Side-chain substitutions in a minibinder directed at a flavin reductase-like protein

A loop tryptophan is the most distinctive residue of the site examined here, on a flavin reductase-like domain-containing protein from the Terrabacteria group. The site also takes in strand residues, further loops and a short helix bearing an aspartate. The binder is a helical minibinder of 65 residues. All structures and effects are computed rather than measured, and come from comparing predicted complexes.

The target sequence is: MELSAFKYGANAVSFIKNEKKYGMICAWAMQADYDKILMLLGAQSITGKNICKGDIIGVSALNEDQQDIVDALGLNHSDDTDKFINIKYTINDSAILIDGASNCMIVEVLDVLHLEGIEEDNLIYGLVKSFTSNDSKKYAL

The starting binder sequence is: SSELLERVIEEAIKQAKEQGVDATDEEVKKEVEKFYHNGQHEFHGPLSDEYVIKRVTRIAIKNLQ

In silico complex, binder last:
């Protein structure tokens, strides 16, 4: 029996860097304070590899009606296709924010951590600079 | 795991036949493999086997239609 400690959503981690759009889906995420979040991104993610301390990125907690966005960002490789072609989004600085998500957050990356036992993965520690919210029900994994 | 991937392939071939998708088993297999491997890189989270099978099967079949 595998451990299932918490309920998880699906969060789009998305941004522009060097004139290229990046996006992926992260479910290993938590709010650590009123304006701090933690997100564990896999070692092999192209999106995660392009996140550095000081970057401004978008984080959107997707809603239950956004399966198509979960699929587009979570099943398409950023190098192979414009995975955003059928997604409605707003750009603020380098942050990509997914229209209609339950929360859209503009996040400054405070640190990228490599924890004991999962040293290969990128644990993104971020400061939420600003956010918007709506009443939609969050996507449930 | 290669066992999980084989389960997704089997389910996708089954559903493709049930839905009358104009694709050979080998074409379905290749499409599943593409999305399965992309998902390992572009979706990081506690994905159950059932979730992976359902999601990858759905997208592979959609993309073959």
């Amino acid at each position: 029996m595998e451990l299932s400690a918490f309920k998880y959503g699906a969060n789009a981690v998305s941004f522009i860097k060097n004139e290229k759009k990046y996006g992926m889906i992260c479910a290993w995420a938590m709010q650590a304070d009123y304006d701090k979040i933690l997100m564990l991104l896999g070692a092999q993610s192209i999106t995660g590899k392009n996140i550095c301390k000081g970057d401004i990125i978008g984080v959107s907690a997707l809603n239950e009606d956004q399966q198509d966005i979960v699929d587009a960002l979570g099943l398409n490789h950023s190098d192979d296709t414009d995975k955003f072609i059928n997604i409605k989004y707003t750009i603020n600085d380098s942050a990509i924010l997914i229209d209609g998500a339950s929360n859209c957050m503009i996040v400054e990356v405070l640190d990228v951590l490599h924890l004991e036992g999962i040293e290969e993965d990128n644990l993104i520690y971020g400061l939420v600079k600003s956010f918007t919210s709506n009443d939609s029900k969050k996507y449930a994994l | 795991s290669s066992e999980l991937l084989e389960r997704v392939i089997e389910e996708a071939i089954k559903q493709a036949k049930e839905q009358g998708v104009d694709a050979t088993d080998e074409e379905v297999k290749k499409e599943v493999e593409k999305f399965y491997h992309n998902g390992q890189h572009e979706f990081h989270g506690p994905l159950s086997d059932e979730y992976v099978i359902k999601r990858v099967t759905r997208i592979a079949i959609k993309n073959l239609q």

In the starting model, the binder loop from F43 to L47 lies across target I25, A27, W28 and L141. The binder's second and third helices flank this loop, and both touch target L75. Each mutant is compared with its parent, meaning the best design at that point in the series.

Consider F43->N/R55->E. Relative to the parent, the predicted affinity is lowered. Binder F43 rests against target I25, V70, G74 and L141. Asparagine keeps I25 and G74 and hydrogen bonds to the G74 backbone, but gives up V70 and L141. At binder position 55, glutamate exchanges contact with target L75 for a negative charge near target D71. Binder H44 also loses its hydrogen bonds to the backbone of target L40 and G42. Lost nonpolar contact and charge repulsion are both plausible causes, and the parent is retained.

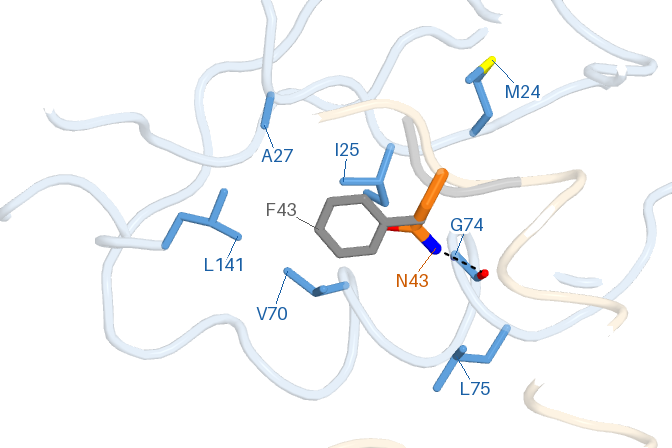
F43->N beside target I25, V70, G74 and L141, with the old side chain in gray, the new one in orange and target residues in blue. Dashes in these pictures mark polar contacts in a single prediction; only those that persist from model to model count as bonds in the text.

Predicted affinity after H44->V/G45->Y stands far below that of the parent. Binder H44 pairs its backbone with target I25 and A27 and fits among target W28, L40, L41 and G42, while binder G45 only grazes target A27 and W28. The mutant cannot be placed reliably on the target, so its contacts are unknown, and this pair alone does not show which substitution is responsible.

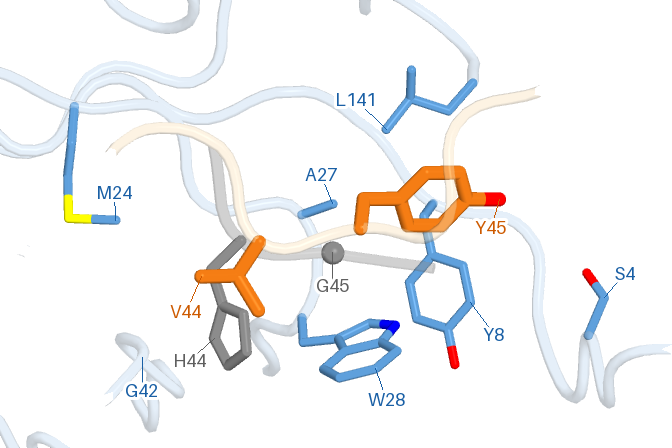
H44->V/G45->Y, with target Y8, A27, W28 and G42.

Modelled binding with E42->V/P46->F worsens sharply. Binder E42 makes a backbone hydrogen bond to target I25 and a salt bridge to target K83, and binder P46 nestles against target Y8, W28 and L141. No dependable bound arrangement emerges for the mutant. Valine cannot form the salt bridge, and phenylalanine is larger than proline and lacks its backbone constraint, so either change could be costly.

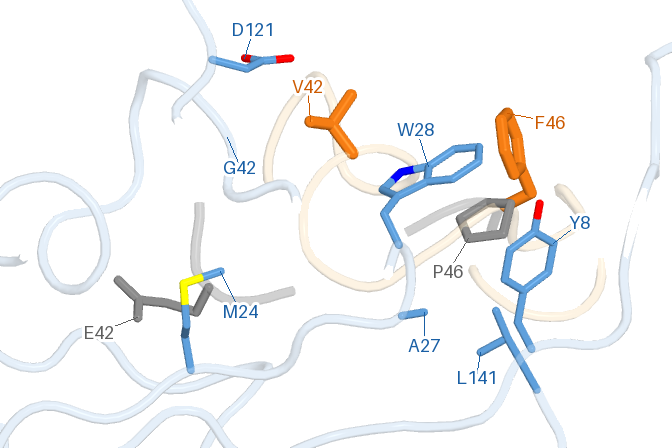
E42->V/P46->F laid onto the parent's pose, with target Y8, M24, W28 and L141.

G45->P/Y51->L, applied to the parent, is predicted to yield a looser binder. Binder Y51 hydrogen bonds to target Y139 and lies against target L141, and leucine has no hydroxyl to offer. Proline, in turn, restricts the backbone where binder G45 passes target A27 and W28. The mutant's position on the target is uncertain, leaving both explanations open.

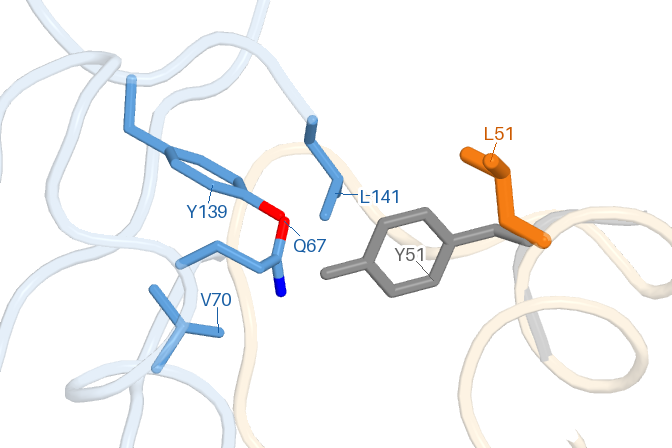
Y51->L laid onto the parent's pose, with target Q67, V70, Y139 and L141.

Carrying G45->L/L47->V, the binder is severely impaired in predicted binding. Leucine adds bulk beside target A27 and W28, while valine shortens a side chain that reaches target L141 in the parent. The model offers no trustworthy complex from which to distinguish crowding from lost contact.

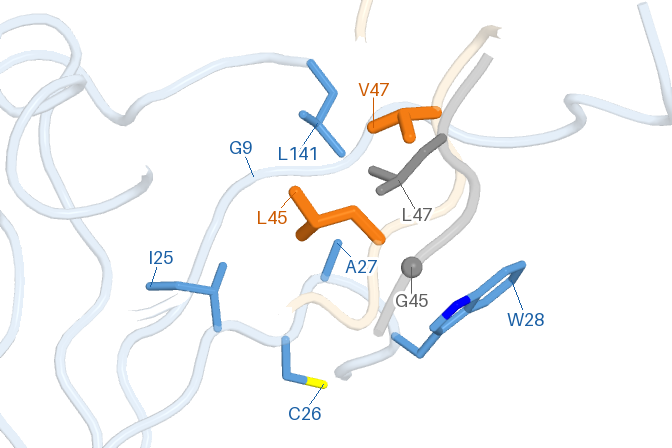
G45->L/L47->V, with target A27, W28 and L141.

Consider G45->L alone. Relative to the parent, the computed affinity is greatly lowered, again without a well-defined binding mode. This substitution is therefore sufficient for a large loss, with binder L47 intact. Glycine makes only slight contact with target A27 and W28, but it may allow a close approach or a backbone conformation that other residues disfavor. That reading also fits the mutants containing tyrosine or proline here.

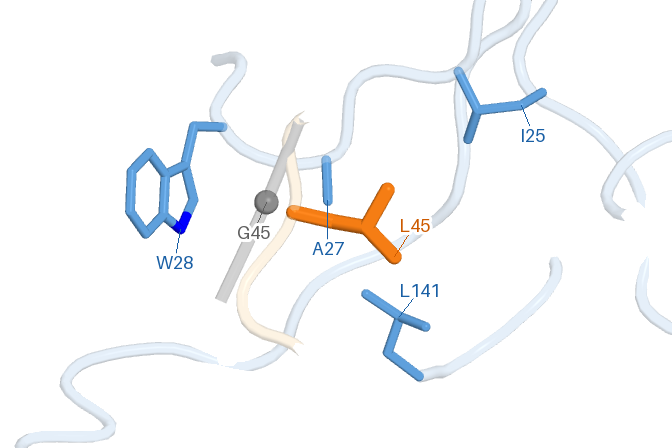
G45->L, with target I25, A27, W28 and L141.

Predicted affinity after D22->E stands level with that of the parent. This binder loop position has no persistent contact with the target as either residue. Lengthening the side chain while keeping its charge appears to matter little, and the substitution is not carried forward.

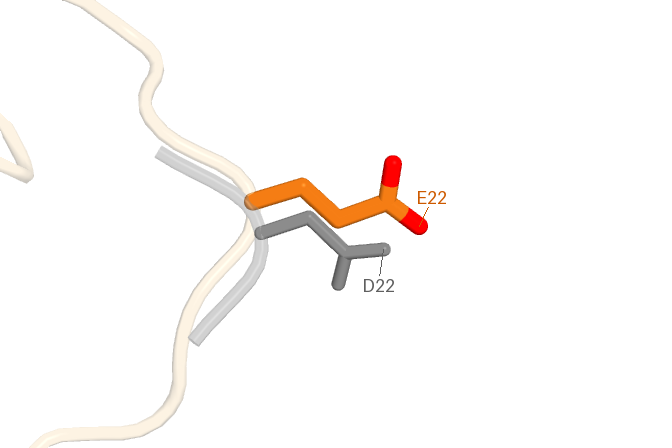
D22->E, with no target residue close enough to be drawn.

Computed binding with P46->D worsens greatly. The proline ring of the parent sits against target Y8, W28 and L141, whereas the mutant has no reliably modelled position. A carboxylate would be costly to remove from water on this aromatic and aliphatic surface, and the loop may also lose rigidity. Since the mutant containing phenylalanine here also fares poorly, proline's shape may matter as well as its nonpolar character.

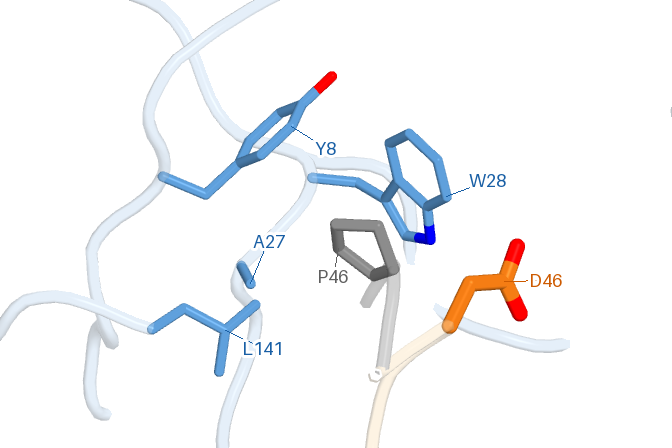
P46->D laid onto the parent's pose, with target Y8, A27, W28 and L141.

N38->V/H44->F, applied to the parent, yields what is expected to be a looser binder. Binder N38, in the second helix, touches target L75 and hydrogen bonds to its backbone. Binder H44 likewise bonds to the backbone of target L40 and G42. Neither new side chain can make such bonds, and phenylalanine needs more room than histidine. The mutant complex is too uncertain to apportion the loss.

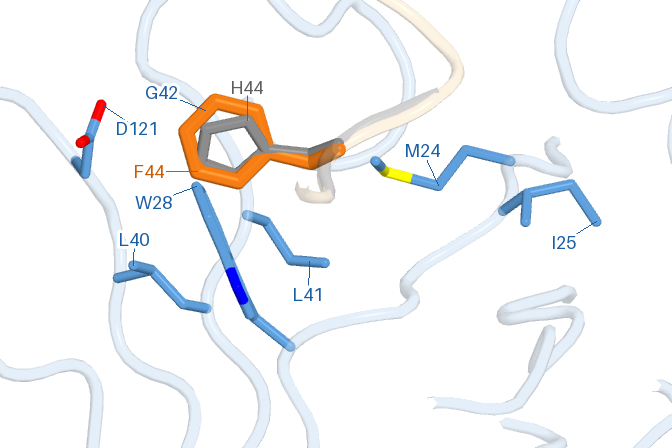
H44->F, with target W28, L40, L41, G42 and D121.

Carrying H44->V alone, the binder is essentially unchanged in predicted binding. Valine preserves the backbone pairing with target I25 and A27 and still touches target L40 and L41, although it loses target W28 and the hydrogen bonds to target L40 and G42. The backbone pairing thus seems more important than the imidazole ring. The result also implicates G45->Y, alone or in combination, in the earlier loss with H44->V/G45->Y. The parent keeps its histidine.

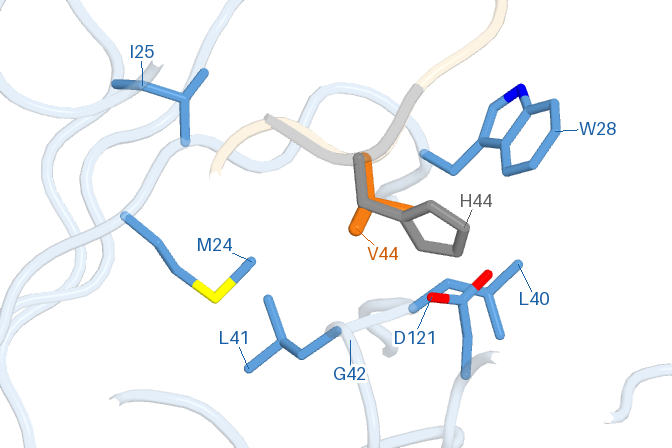
H44->V, with target I25, W28, L40 and L41.

Consider H41->G. The predicted affinity is neither appreciably raised nor lowered. Binder H41, late in the second helix, touches and hydrogen bonds to target Q44, which glycine merely brushes. Binder N38 also loses its hold on target L75. Binder E42, however, trades contact with target G74 for target M24 and gains hydrogen bonds to target S45 and the backbone of target I46. These changes may offset one another, and the substitution is not kept.

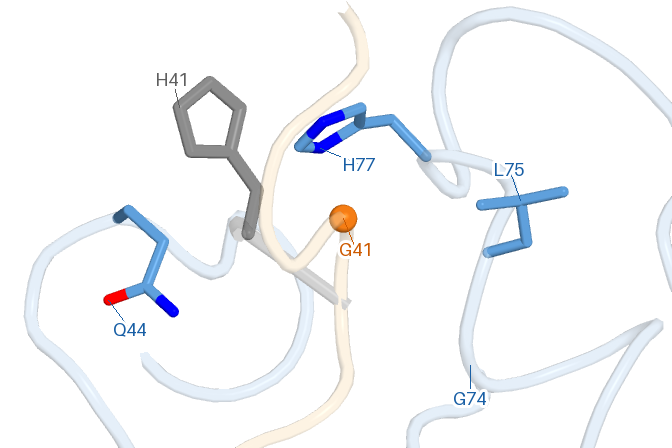
H41->G, with target Q44, G74, L75 and H77.

Predicted affinity after I59->A stands above that of the parent. Binder I59, in the third helix, presses against target D71 and L75, whereas alanine scarcely reaches L75. Binder H44 also loses its hydrogen bond to the backbone of target L40, so the contacts do not explain the gain. One possibility is that a bulky, branched side chain sits awkwardly beside the charged D71. This mutant becomes the parent.

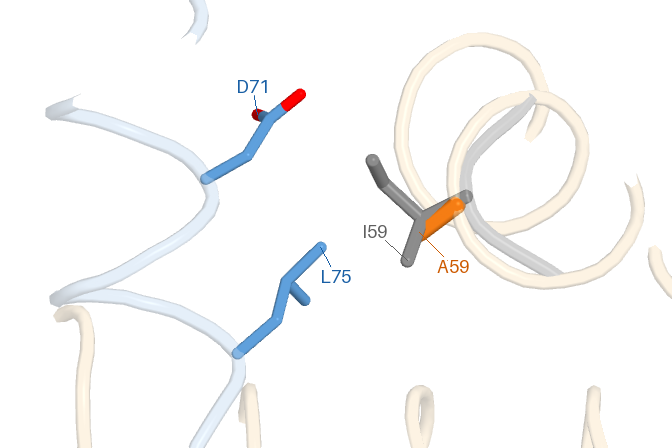
I59->A, with target D71 and L75.

Modelled binding with K34->R holds. Binder K34, in the second helix, makes no lasting contact with the target, and arginine only skims target N76. Exchanging one positive side chain for another at the rim seems to add little, and lysine stays.

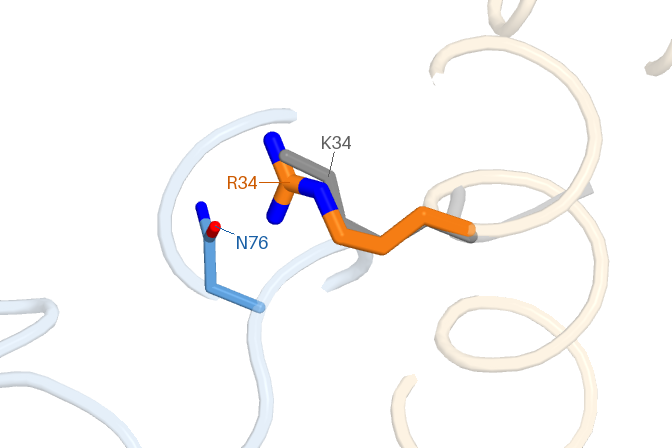
K34->R, with target N76.

R55->L, applied to the parent, is predicted to yield a tighter binder. Both side chains reach from the binder's third helix to target L75, but leucine may suit that nonpolar neighbor better because it brings no charge to be partly buried. Elsewhere, binder N38 gains contact with target N76 as binder E42 loses it, binder P46 reaches target A27, and binder K62 forms a salt bridge with target D68. The benefit may therefore be spread across the interface. R55->L joins I59->A in the parent.

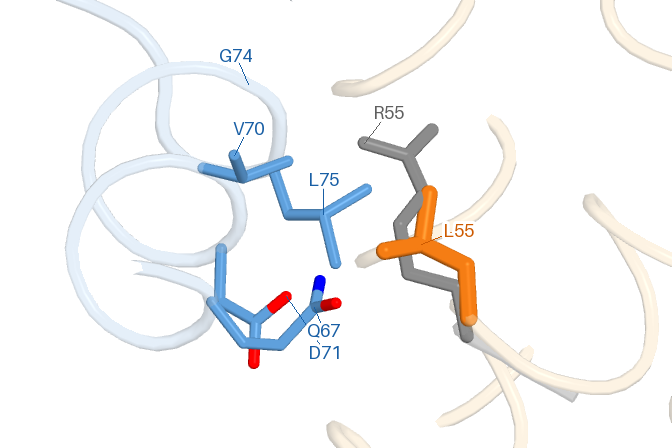
R55->L, with target V70, D71, G74 and L75.

Carrying Y51->I/R58->K, the binder is greatly impaired in computed binding. Isoleucine keeps contact with target L141 but loses the tyrosine's hydrogen bond and packing with target Y139. Lysine conserves the charge of binder R58, yet lacks its salt bridge to target D71 and hardly meets target Q67. Binder L55 and K62 also part from target L75 and D68, respectively. The third helix appears to lose much of its grip, although neither substitution can be blamed separately.

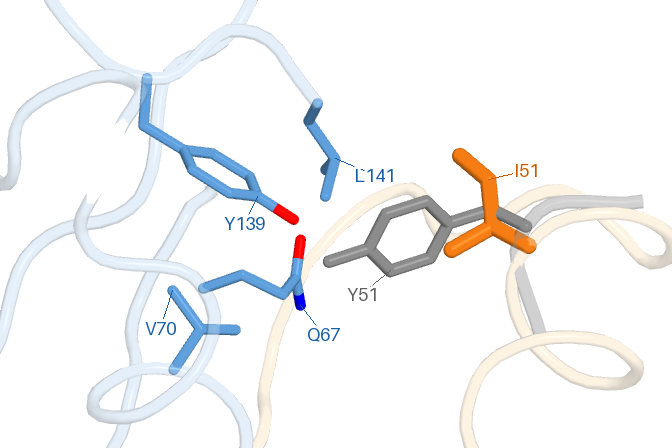
Y51->I, with target Q67, V70, Y139 and L141.

Consider F35->L/T57->V. Relative to the parent, the expected affinity is about the same. Binder F35, in the second helix, leans on target L75, and leucine makes only a glancing contact there. Binder position 57 has no consistent target contact before or after. The aromatic ring appears dispensable, but neither substitution is carried forward from this mutant.

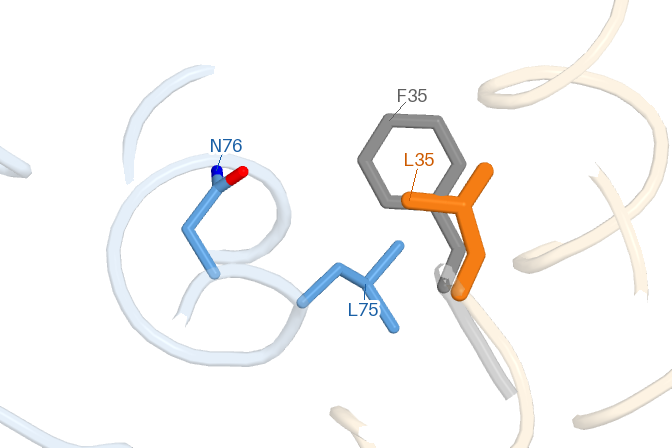
F35->L, with target L75 and N76.

Predicted affinity after F35->L/G39->M stands above that of the parent. Binder L35 again makes little contact with target L75. One helical turn away, methionine now packs against L75 in place of a glycine that hardly reaches it. Binder H44 gains contact and a hydrogen bond with target D121, binder E42 regains target N76, and the salt bridge from binder K62 to target D68 disappears. The neutral result for F35->L/T57->V suggests that methionine contributes by covering L75, but G39->M is not tested alone and may depend on the room that leucine leaves. Both substitutions enter the parent.

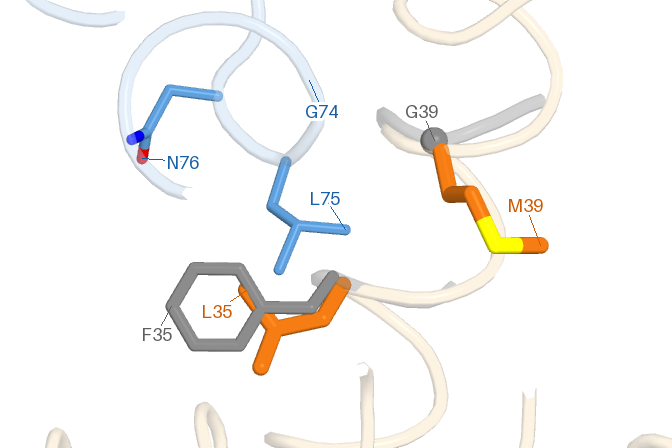
F35->L/G39->M, with target G74, L75 and N76.

Predicted binding with F43->M/L55->K worsens. Methionine retains target I25, V70 and G74 but misses target L141. Lysine leaves target L75 for a salt bridge with target D71 and a hydrogen bond to target Y139. Binder H44 exchanges target D121 for hydrogen bonds to the backbone of target L40 and G42, and binder K62 recovers its salt bridge. The added polar contacts apparently fail to make up for lost nonpolar packing, though the share of each substitution is unresolved. Neither is kept.

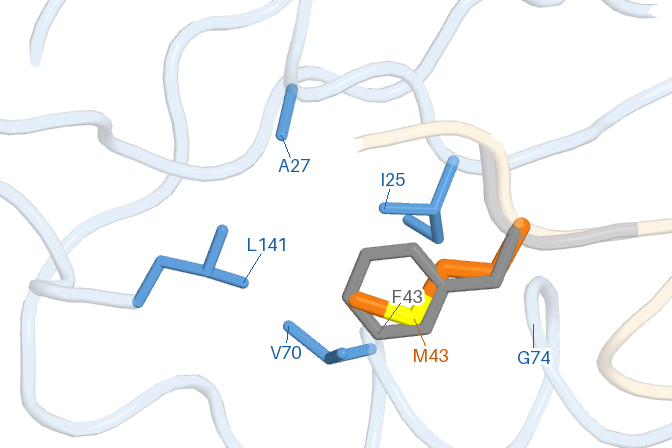
F43->M, with target I25, V70, G74 and L141.

The best design of the series carries F35->L/G39->M/R55->L/I59->A. It is predicted to bind far better than the starting design, and its interface is modelled with confidence.

Its sequence is: SSELLERVIEEAIKQAKEQGVDATDEEVKKEVEKLYHNMQHEFHGPLSDEYVIKLVTRAAIKNLQ

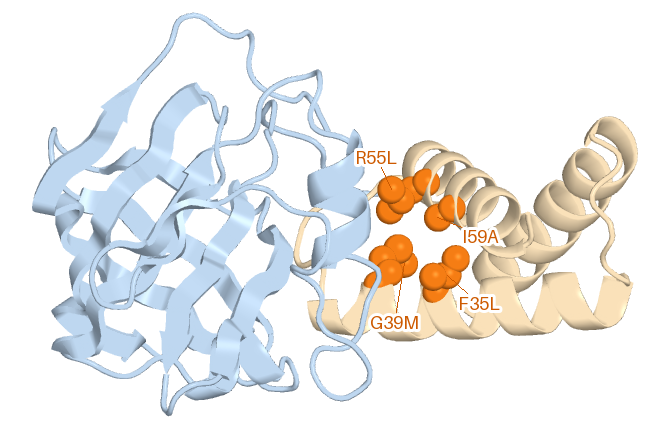
The whole final complex, with the target in pale blue, the binder in pale orange and the side chains that differ from the start as orange spheres.

The predictions favor a binder whose segment from E42 to L47 lies closely along the target, with backbone hydrogen bonds from positions 42 and 44 to target I25 and A27. The clearest preferences are glycine at binder position 45 and proline at 46, beside target W28, since a single substitution at either can cause a large predicted loss. Binder position 44 accepts histidine or valine. Paired substitutions give less direct support for binder F43 spanning target I25, V70 and L141, and for binder E42, Y51 and R58 as the partners of target K83, Y139 and D71, respectively.

Around target L75, the predictions favor nonpolar side chains from both flanking helices, with methionine at binder position 39 alongside leucine at 35, leucine at 55 and a small alanine at 59. Binder positions 22, 34, 41 and 57 tolerate the changes tried. The models argue against bulk at binder position 45, an acidic residue at 46 and, more tentatively, any charge at 55. They also caution against giving up the nonpolar contacts with target L75 and L141 in return for extra salt bridges or hydrogen bonds.